The target was an AIR9-like A9 domain-containing protein from the plant order Malpighiales, and the sequence used may represent a single domain. The binding site lay across several beta strands and their adjoining loops.

Target sequence: MCHAKSVVEDDPLPAIVGLQIIGTAKPGKEVCATGYCTNGTTSCKFAWLRGSDVSSMDYVEGADKASYEITEDDINMYLAVEVKPIDSRARQGQAERIFANDRRKINHQV

Starting design, a helical minibinder of 82 residues: QLLNLDYDELFFMSRDGRIEAILALAKEHPSDYEEFRPYVERFRRVAAKPSSEEDERELERVFREMLKAVVEWLMRRRRERQ

The two are predicted to dock like this:
């Protein structure tokens, strides 16, 4: 019998459930990551990423909040948010990443 | 007050805490509360049932829809204040 799971299940890492991005993903508009923290999560670290290719994304400098203002720099780019849950012992759970705009490039229609 | 929360703080509100915050709107901002009344009523109806796996999935759906509505309302109200 394998018992490896019982140790992990007794002290599960911090986690996020139901991560989604709300708002209109157009220049001049704001989008917001939202979700629900579980397993003793006490803080979340947010990072926004953009790139011309979904497989090659760069972190947006200074974009470390749940909300993100879409600007003209985002036009013709994919945008994603990455959220890392952290507990009171500074343990890090699985970072969750989702794409804004239904995984389509941002366009400039206002 | 719900209108002044950072979006980050919504990640940490419990299901009951969010319901309580919405109910507080009924006193201070009754017309805004009416936008949420259908979600609150649905949540209460589902939450009153005996616990089951299917009921927990329904609660998760209601909670997620309510959270989306709260965030959309916050974004609209903050734009109006600018």
């Amino acid at each position: 019998m394998c018992h490896a799971k019982s140790v992990v299940e007794d002290d599960p890492l911090p986690a996020i459930v139901g991560l989604q991005i709300i708002g209109t993903a157009k220049p001049g508009k704001e989008v917001c990551a939202t979700g629900y923290c579980t397993n003793g999560t006490t803080s979340c670290k947010f990072a926004w990423l953009r790139g011309s290719d979904v497989s090659s994304m760069d972190y947006v400098e200074g974009a470390d909040k749940a909300s993100y203002e879409i600007t003209e720099d985002d036009i013709n780019m994919y945008l994603a948010v990455e959220v890392k849950p952290i507990d009171s012992r500074a343990r890090q759970g699985q970072a969750e990443r989702i794409f804004a705009n239904d995984r389509r490039k941002i366009n400039h229609q206002v | 007050q719900l209108l002044n929360l950072d979006y980050d703080e919504l990640f940490f509100m419990s299901r009951d805490g969010r319901i309580e915050a919405i109910l507080a709107l009924a006193k201070e901002h009754p017309s805004d509360y009416e936008e949420f009344r259908p979600y609150v009523e649905r949540f209460r109806r589902v939450a009153a049932k005996p616990s089951s796996e299917e009921d927990e999935r329904e609660l998760e759906r209601v909670f997620r829809e309510m959270l989306k509505a709260v965030v959309e309302w916050l974004m609209r109200r903050r734009r109006e204040r600018q």

At the outset, the binder's first helix lay against target residues including C37, F46 and A66. Its second helix reached target G35 and Y36, and its fourth ran past target Y36, T34, I22 and C32. All structures and binding changes described here came from computational prediction, and none was measured. Each candidate carried one swap in the binder, made on the best design so far.

## Candidate 1: F11A

There was reason to expect that F11A made binding much weaker. In the binder's first helix, F11 had rested against target L19, A33, T34, G35, C37 and F46, with a backbone hydrogen bond to C37. With alanine there, the binder could not be placed reliably on the target. A methyl group probably could not fill the space left by the ring, and F11 stayed.

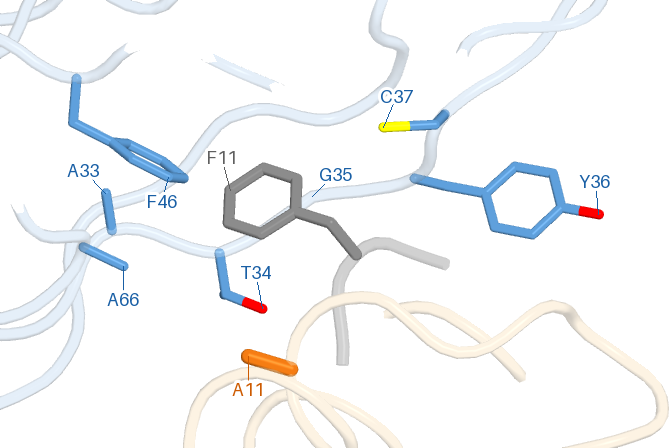
F11A laid onto the earlier design's pose, with the old side chain gray, the new one orange, and target residues including T34, C37 and F46 blue. Here and below, any dashes link polar atoms that lie close in one sampled model; the description keeps to bonds found in a majority of the models.

## Candidate 2: M75L

When M75L was made, predicted binding fell sharply. M75, in the binder's fourth helix, had touched target I22, G23, E30, V31 and C32, whereas the variant had no dependable binding arrangement. Leucine is also hydrophobic, but shorter and branched, so methionine's reach and flexibility may have mattered. The swap was dropped.

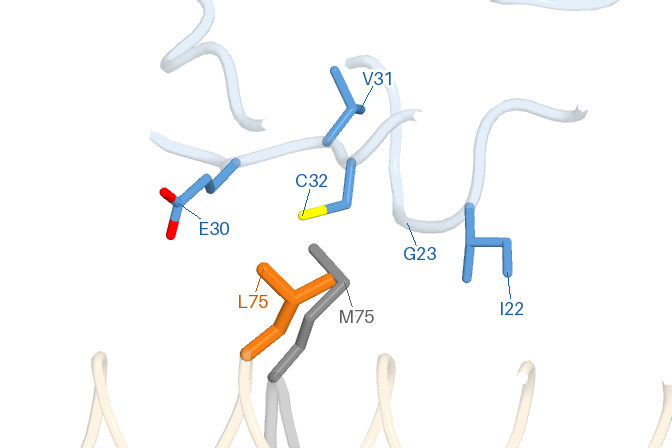
M75L beside target I22, G23, E30, V31 and C32.

## Candidate 3: S14N

Carrying S14N, the design was predicted to be a weaker binder than the best design so far. S14, in a binder loop, had only grazed target Y36, and asparagine made no lasting contact. Binder F11 even gained contacts with target I16 and C44, so the contacts did not explain the decline. Serine was retained.

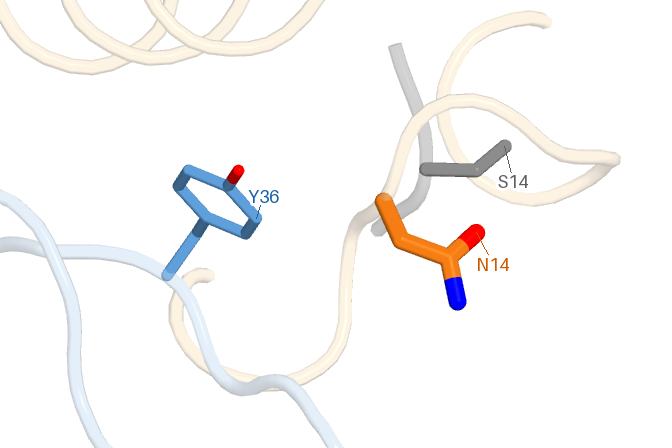
S14N near target Y36.

## Candidate 4: F11N

Bearing F11N, the binder was computed to bind far less strongly. The ring that had spanned target L19, C37 and F46 gave way to a small polar amide, and no convincing complex emerged. Asparagine was presumably a poor match for this largely nonpolar patch, and it was set aside.

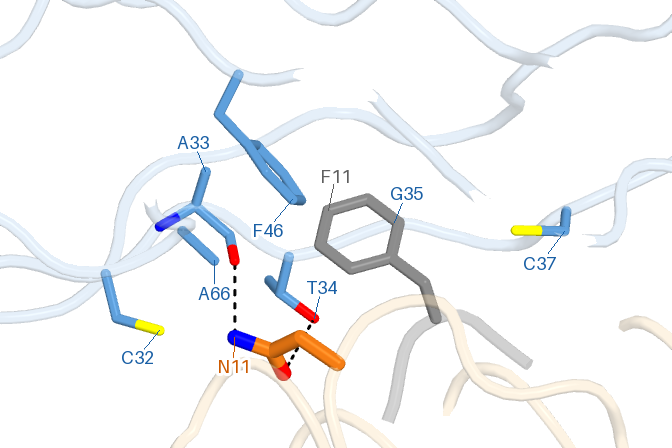
F11N with target residues including A33, T34, C37 and F46.

## Candidate 5: L67K

Introducing L67K gave much looser predicted binding. L67, in the binder's fourth helix, had lain against target T34 and G35, but the lysine variant's position on the target was uncertain. Burying a charge without a partner is costly, which may explain the loss. Leucine stayed.

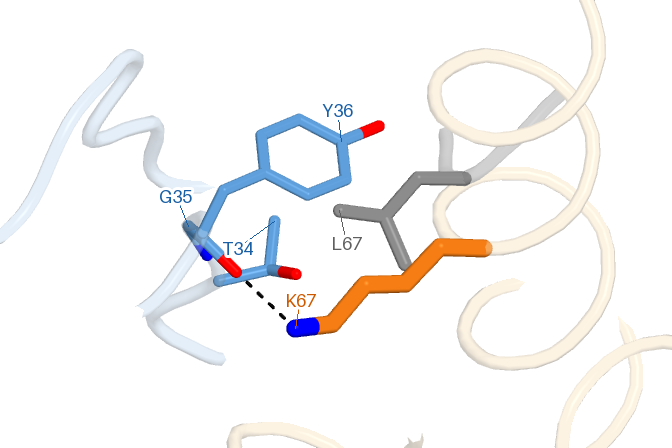
L67K beside target T34, G35 and Y36.

## Candidate 6: F63W

F63W was expected to weaken binding. Both the old and new rings at this fourth-helix position touched target Y36. Elsewhere, binder F11 gained target C44, while binder F12 lost target C37. The bulkier ring may have nudged the interface without finding a new partner, and it was not kept.

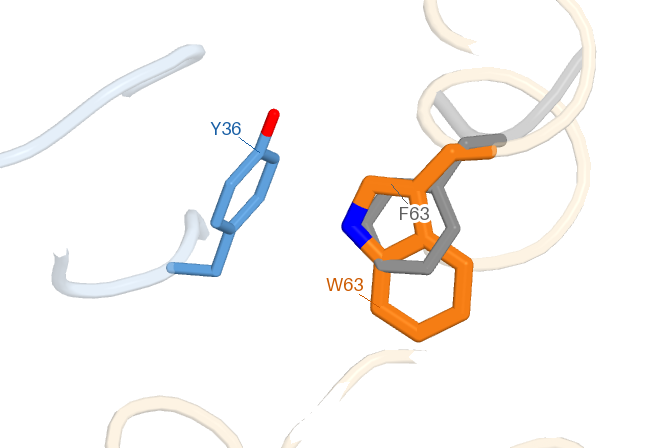
F63W beside target Y36.

## Candidate 7: F63L

With F63L in place, modelled binding went down. Leucine still touched target Y36. Binder F11 gained target I16, C44 and V83 but lost its backbone hydrogen bond to target C37. Since both a larger and a smaller side chain fared worse, phenylalanine seemed the best fit of the three against the tyrosine, and it remained.

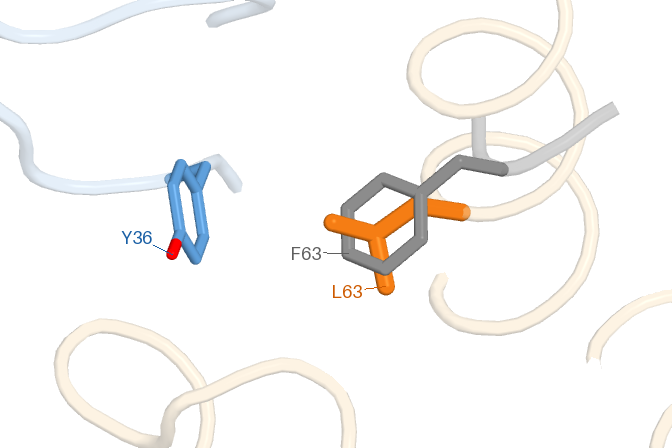
F63L beside target Y36.

## Candidate 8: R18Q

Carrying R18Q, the design was predicted to be a stronger binder than the best design so far. In the binder's second helix, R18 had hydrogen-bonded to the backbone of target G35 and leaned on target Y36. Glutamine kept only the hydrogen bond. Binder F11 gained target I16, C44 and V83 while losing its backbone bond to C37, and binder F12 left target C37 and T42.

A shorter, neutral side chain may have satisfied the target backbone without the cost of partly burying a charge. The changes at binder F11 could not alone explain the gain, because F63L had produced them too. R18Q was carried forward.

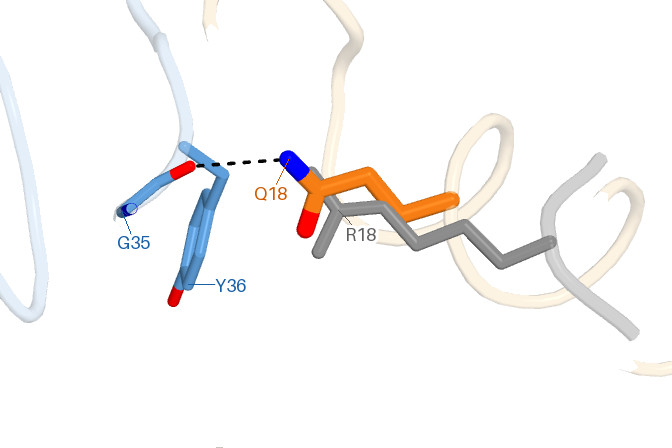
R18Q with target G35 and Y36.

## Candidate 9: R77K

Bearing R77K, the binder was computed to bind less strongly than the R18Q design. Neither side chain at this fourth-helix position made sustained contact with the target, and the positive charge was preserved. Binder F11 lost touch with target C37, but the contacts offered no clear link to the swap. Arginine stayed.

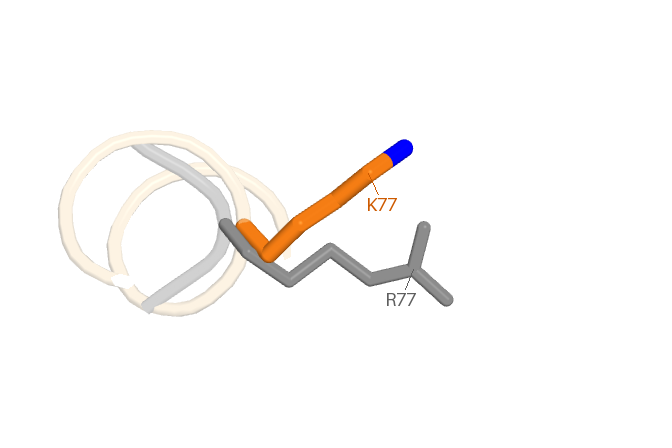
R77K, with no target residue close enough to be drawn.

## Candidate 10: F11A

Introducing F11A, now alongside Q18, gave looser predicted binding. Binder F11 had reached widely, including to target I16, L19, F46 and V83. Alanine sat against target T34 and made backbone hydrogen bonds to T34 and G35. Binder F12 picked up target I16 and L19, and binder Y7 hydrogen-bonded to target E30, but binder D8 lost target F46 and A66. The neighboring ring apparently compensated only in part, and the swap was dropped.

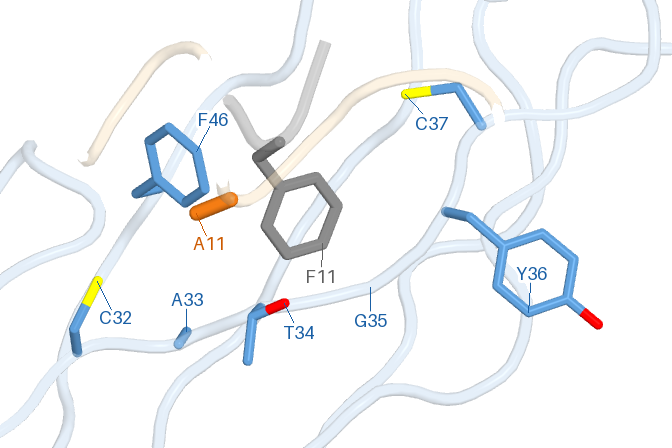
F11A with target residues including T34, G35, C37 and F46.

## Candidate 11: M75F

There was reason to expect much weaker binding from M75F. The ring kept methionine's contacts with target E30 and C32 but lost I22, G23 and V31. Binder F11 also lost target I16, L19 and A33, with binder F12 taking up the first two. Together with M75L, this suggested that the position needed a slender, flexible chain as well as hydrophobicity. Methionine was retained.

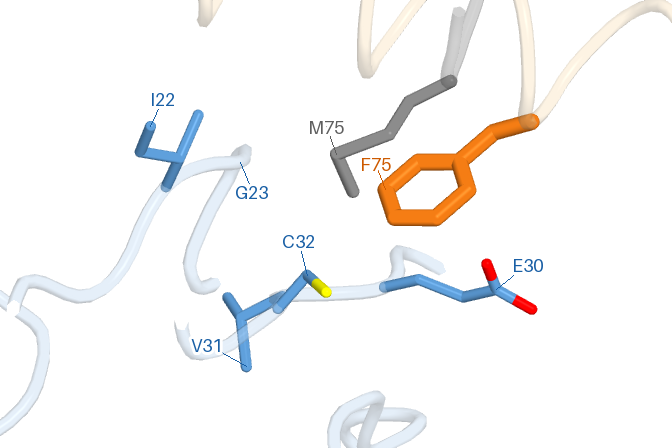
M75F beside target I22, G23, E30, V31 and C32.

## Candidate 12: R15Q

When R15Q was made, predicted binding dropped steeply. Like arginine, glutamine at this second-helix position touched target Y36. However, binder E60 lost its hydrogen bond to that tyrosine, binder M13 lost its backbone bond to target C37, and binder D8 left target F46. Arginine may have organized this region, perhaps by attracting the binder's negatively charged E60, and it was kept.

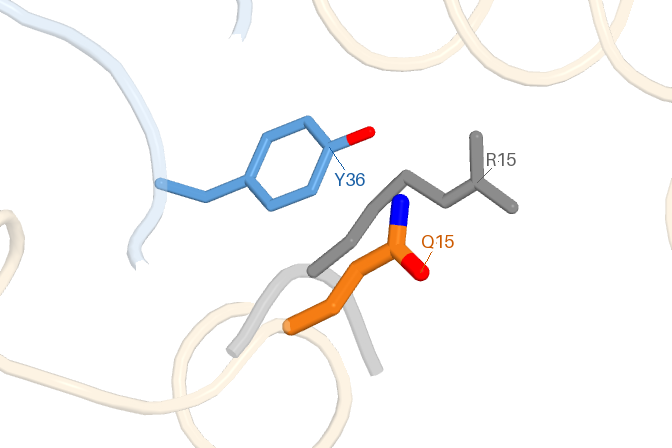
R15Q beside target Y36.

## Candidate 13: F11N

Carrying F11N alongside Q18, the design was predicted to be a far weaker binder than the best design so far. Asparagine hydrogen-bonded to target T34 and the backbone of target A33, but gave up most of the ring's contacts. Binder F12 gained target I16, L19 and A33, while binder D8 lost target F46 and binder V71 lost target T34. The new polar bonds apparently could not repay the lost nonpolar burial, so F11 stayed.

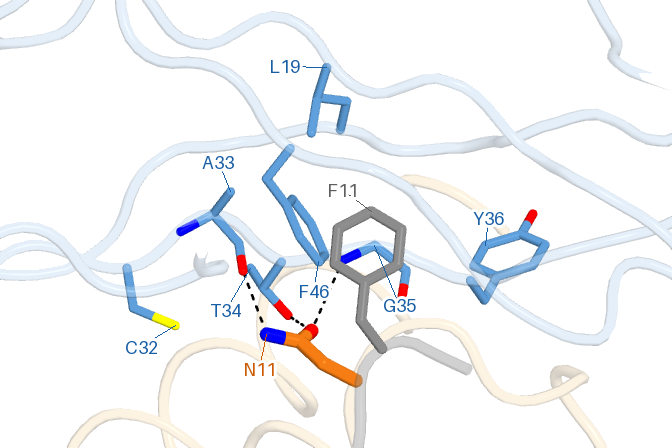
F11N with target residues including L19, A33, T34 and F46.

## Candidate 14: D8W

Bearing D8W, the binder was modelled as binding much less strongly. In its first helix, D8 had touched target F46 and K65 and hydrogen-bonded to the backbone of target A66. Tryptophan merely rested against A66. Binder Y7 and R78 gained a hydrogen bond and a salt bridge, respectively, with target E30, but binder F11 and M13 lost target C37. A small hydrogen-bond acceptor probably suited this target loop better than a bulky ring, and aspartate remained.

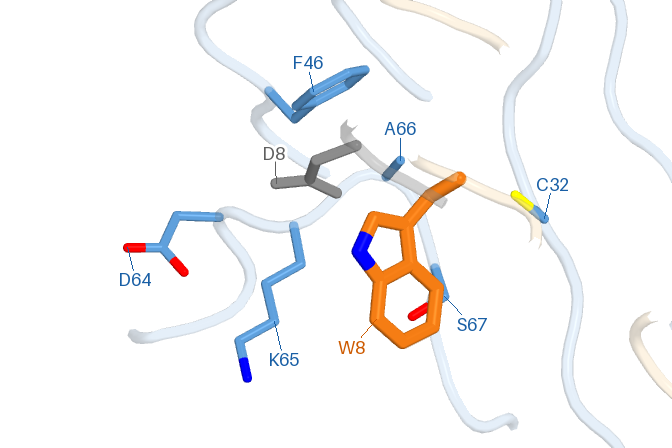
D8W with target residues including F46, K65 and A66.

## Candidate 15: R79Q

Introducing R79Q left predicted binding about steady. In the binder's fourth helix, R79 had hydrogen-bonded to the backbone of target G28 while sitting near the positive charge of target K29. Glutamine made no persistent contact. Losing a bond and relieving a repulsion may have roughly cancelled, and the swap was not adopted.

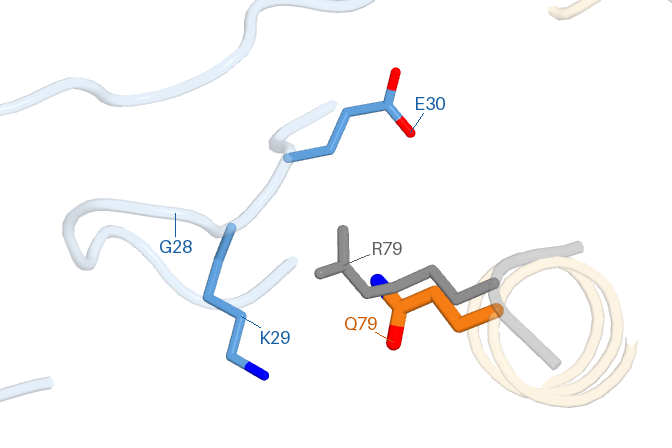
R79Q near target G28, K29 and E30.

## Candidate 16: F12G

F12G was expected to strengthen binding. In the binder's first helix, F12 had lain against target S43 and C44, whereas glycine only brushed target C37, T41 and T42. Binder M75 also lost target G23, so the contacts did not account for the gain. Removing the ring may have eased crowding or freed the backbone beside binder F11 and M13. The swap was kept.

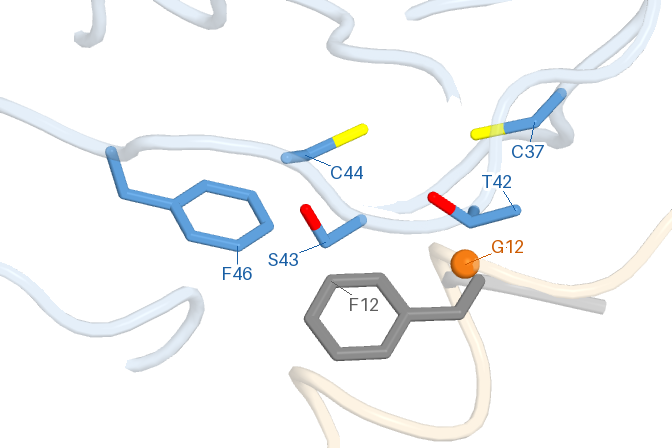
F12G with target C37, T42, S43, C44 and F46.

## What the predictions favored

The best design overall was R18Q+F12G, predicted to bind far better than the starting design, with a confidently modelled interface.

Final sequence: QLLNLDYDELFGMSRDGQIEAILALAKEHPSDYEEFRPYVERFRRVAAKPSSEEDERELERVFREMLKAVVEWLMRRRRERQ

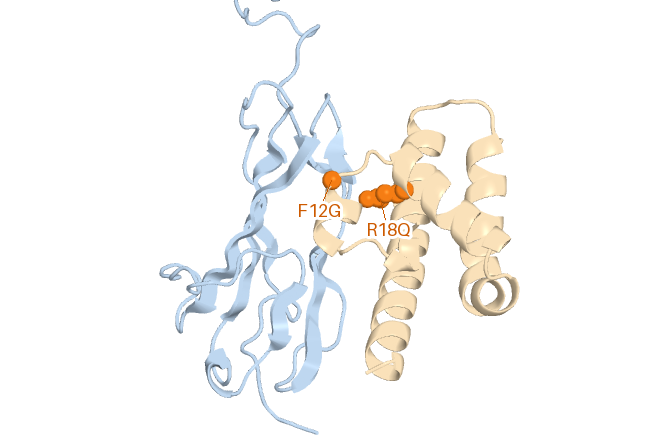
The final complex, with the target pale blue, the binder pale orange, and the side chains changed by R18Q+F12G as orange spheres.

The predictions favored an interface built on nonpolar side chains of particular shapes. Binder F11 supplied a broad ring for the patch around target L19 and F46, M75 a flexible chain beside target V31 and C32, and L67 an uncharged surface over target G35. Binder K68, V71 and E72 surrounded target I22, although none was varied.

Around target Y36, the preferred binder residues were phenylalanine at 63 and arginine at 15, with the untested E60 providing a hydrogen bond. The target's backbone offered further anchors: A66 for binder D8, G35 for the neutral amide of binder Q18, and C37 for the backbone of binder M13. At binder position 12, glycine was favored over a second ring.

The predictions argued against a small or polar side chain at binder position 11, a branched or aromatic one at 75, a positive charge at 67, a bulky ring at 8, resizing 63, or neutralizing 15. Even S14N and R77K lowered predicted binding, so positions with little or no target contact could not be assumed free to change.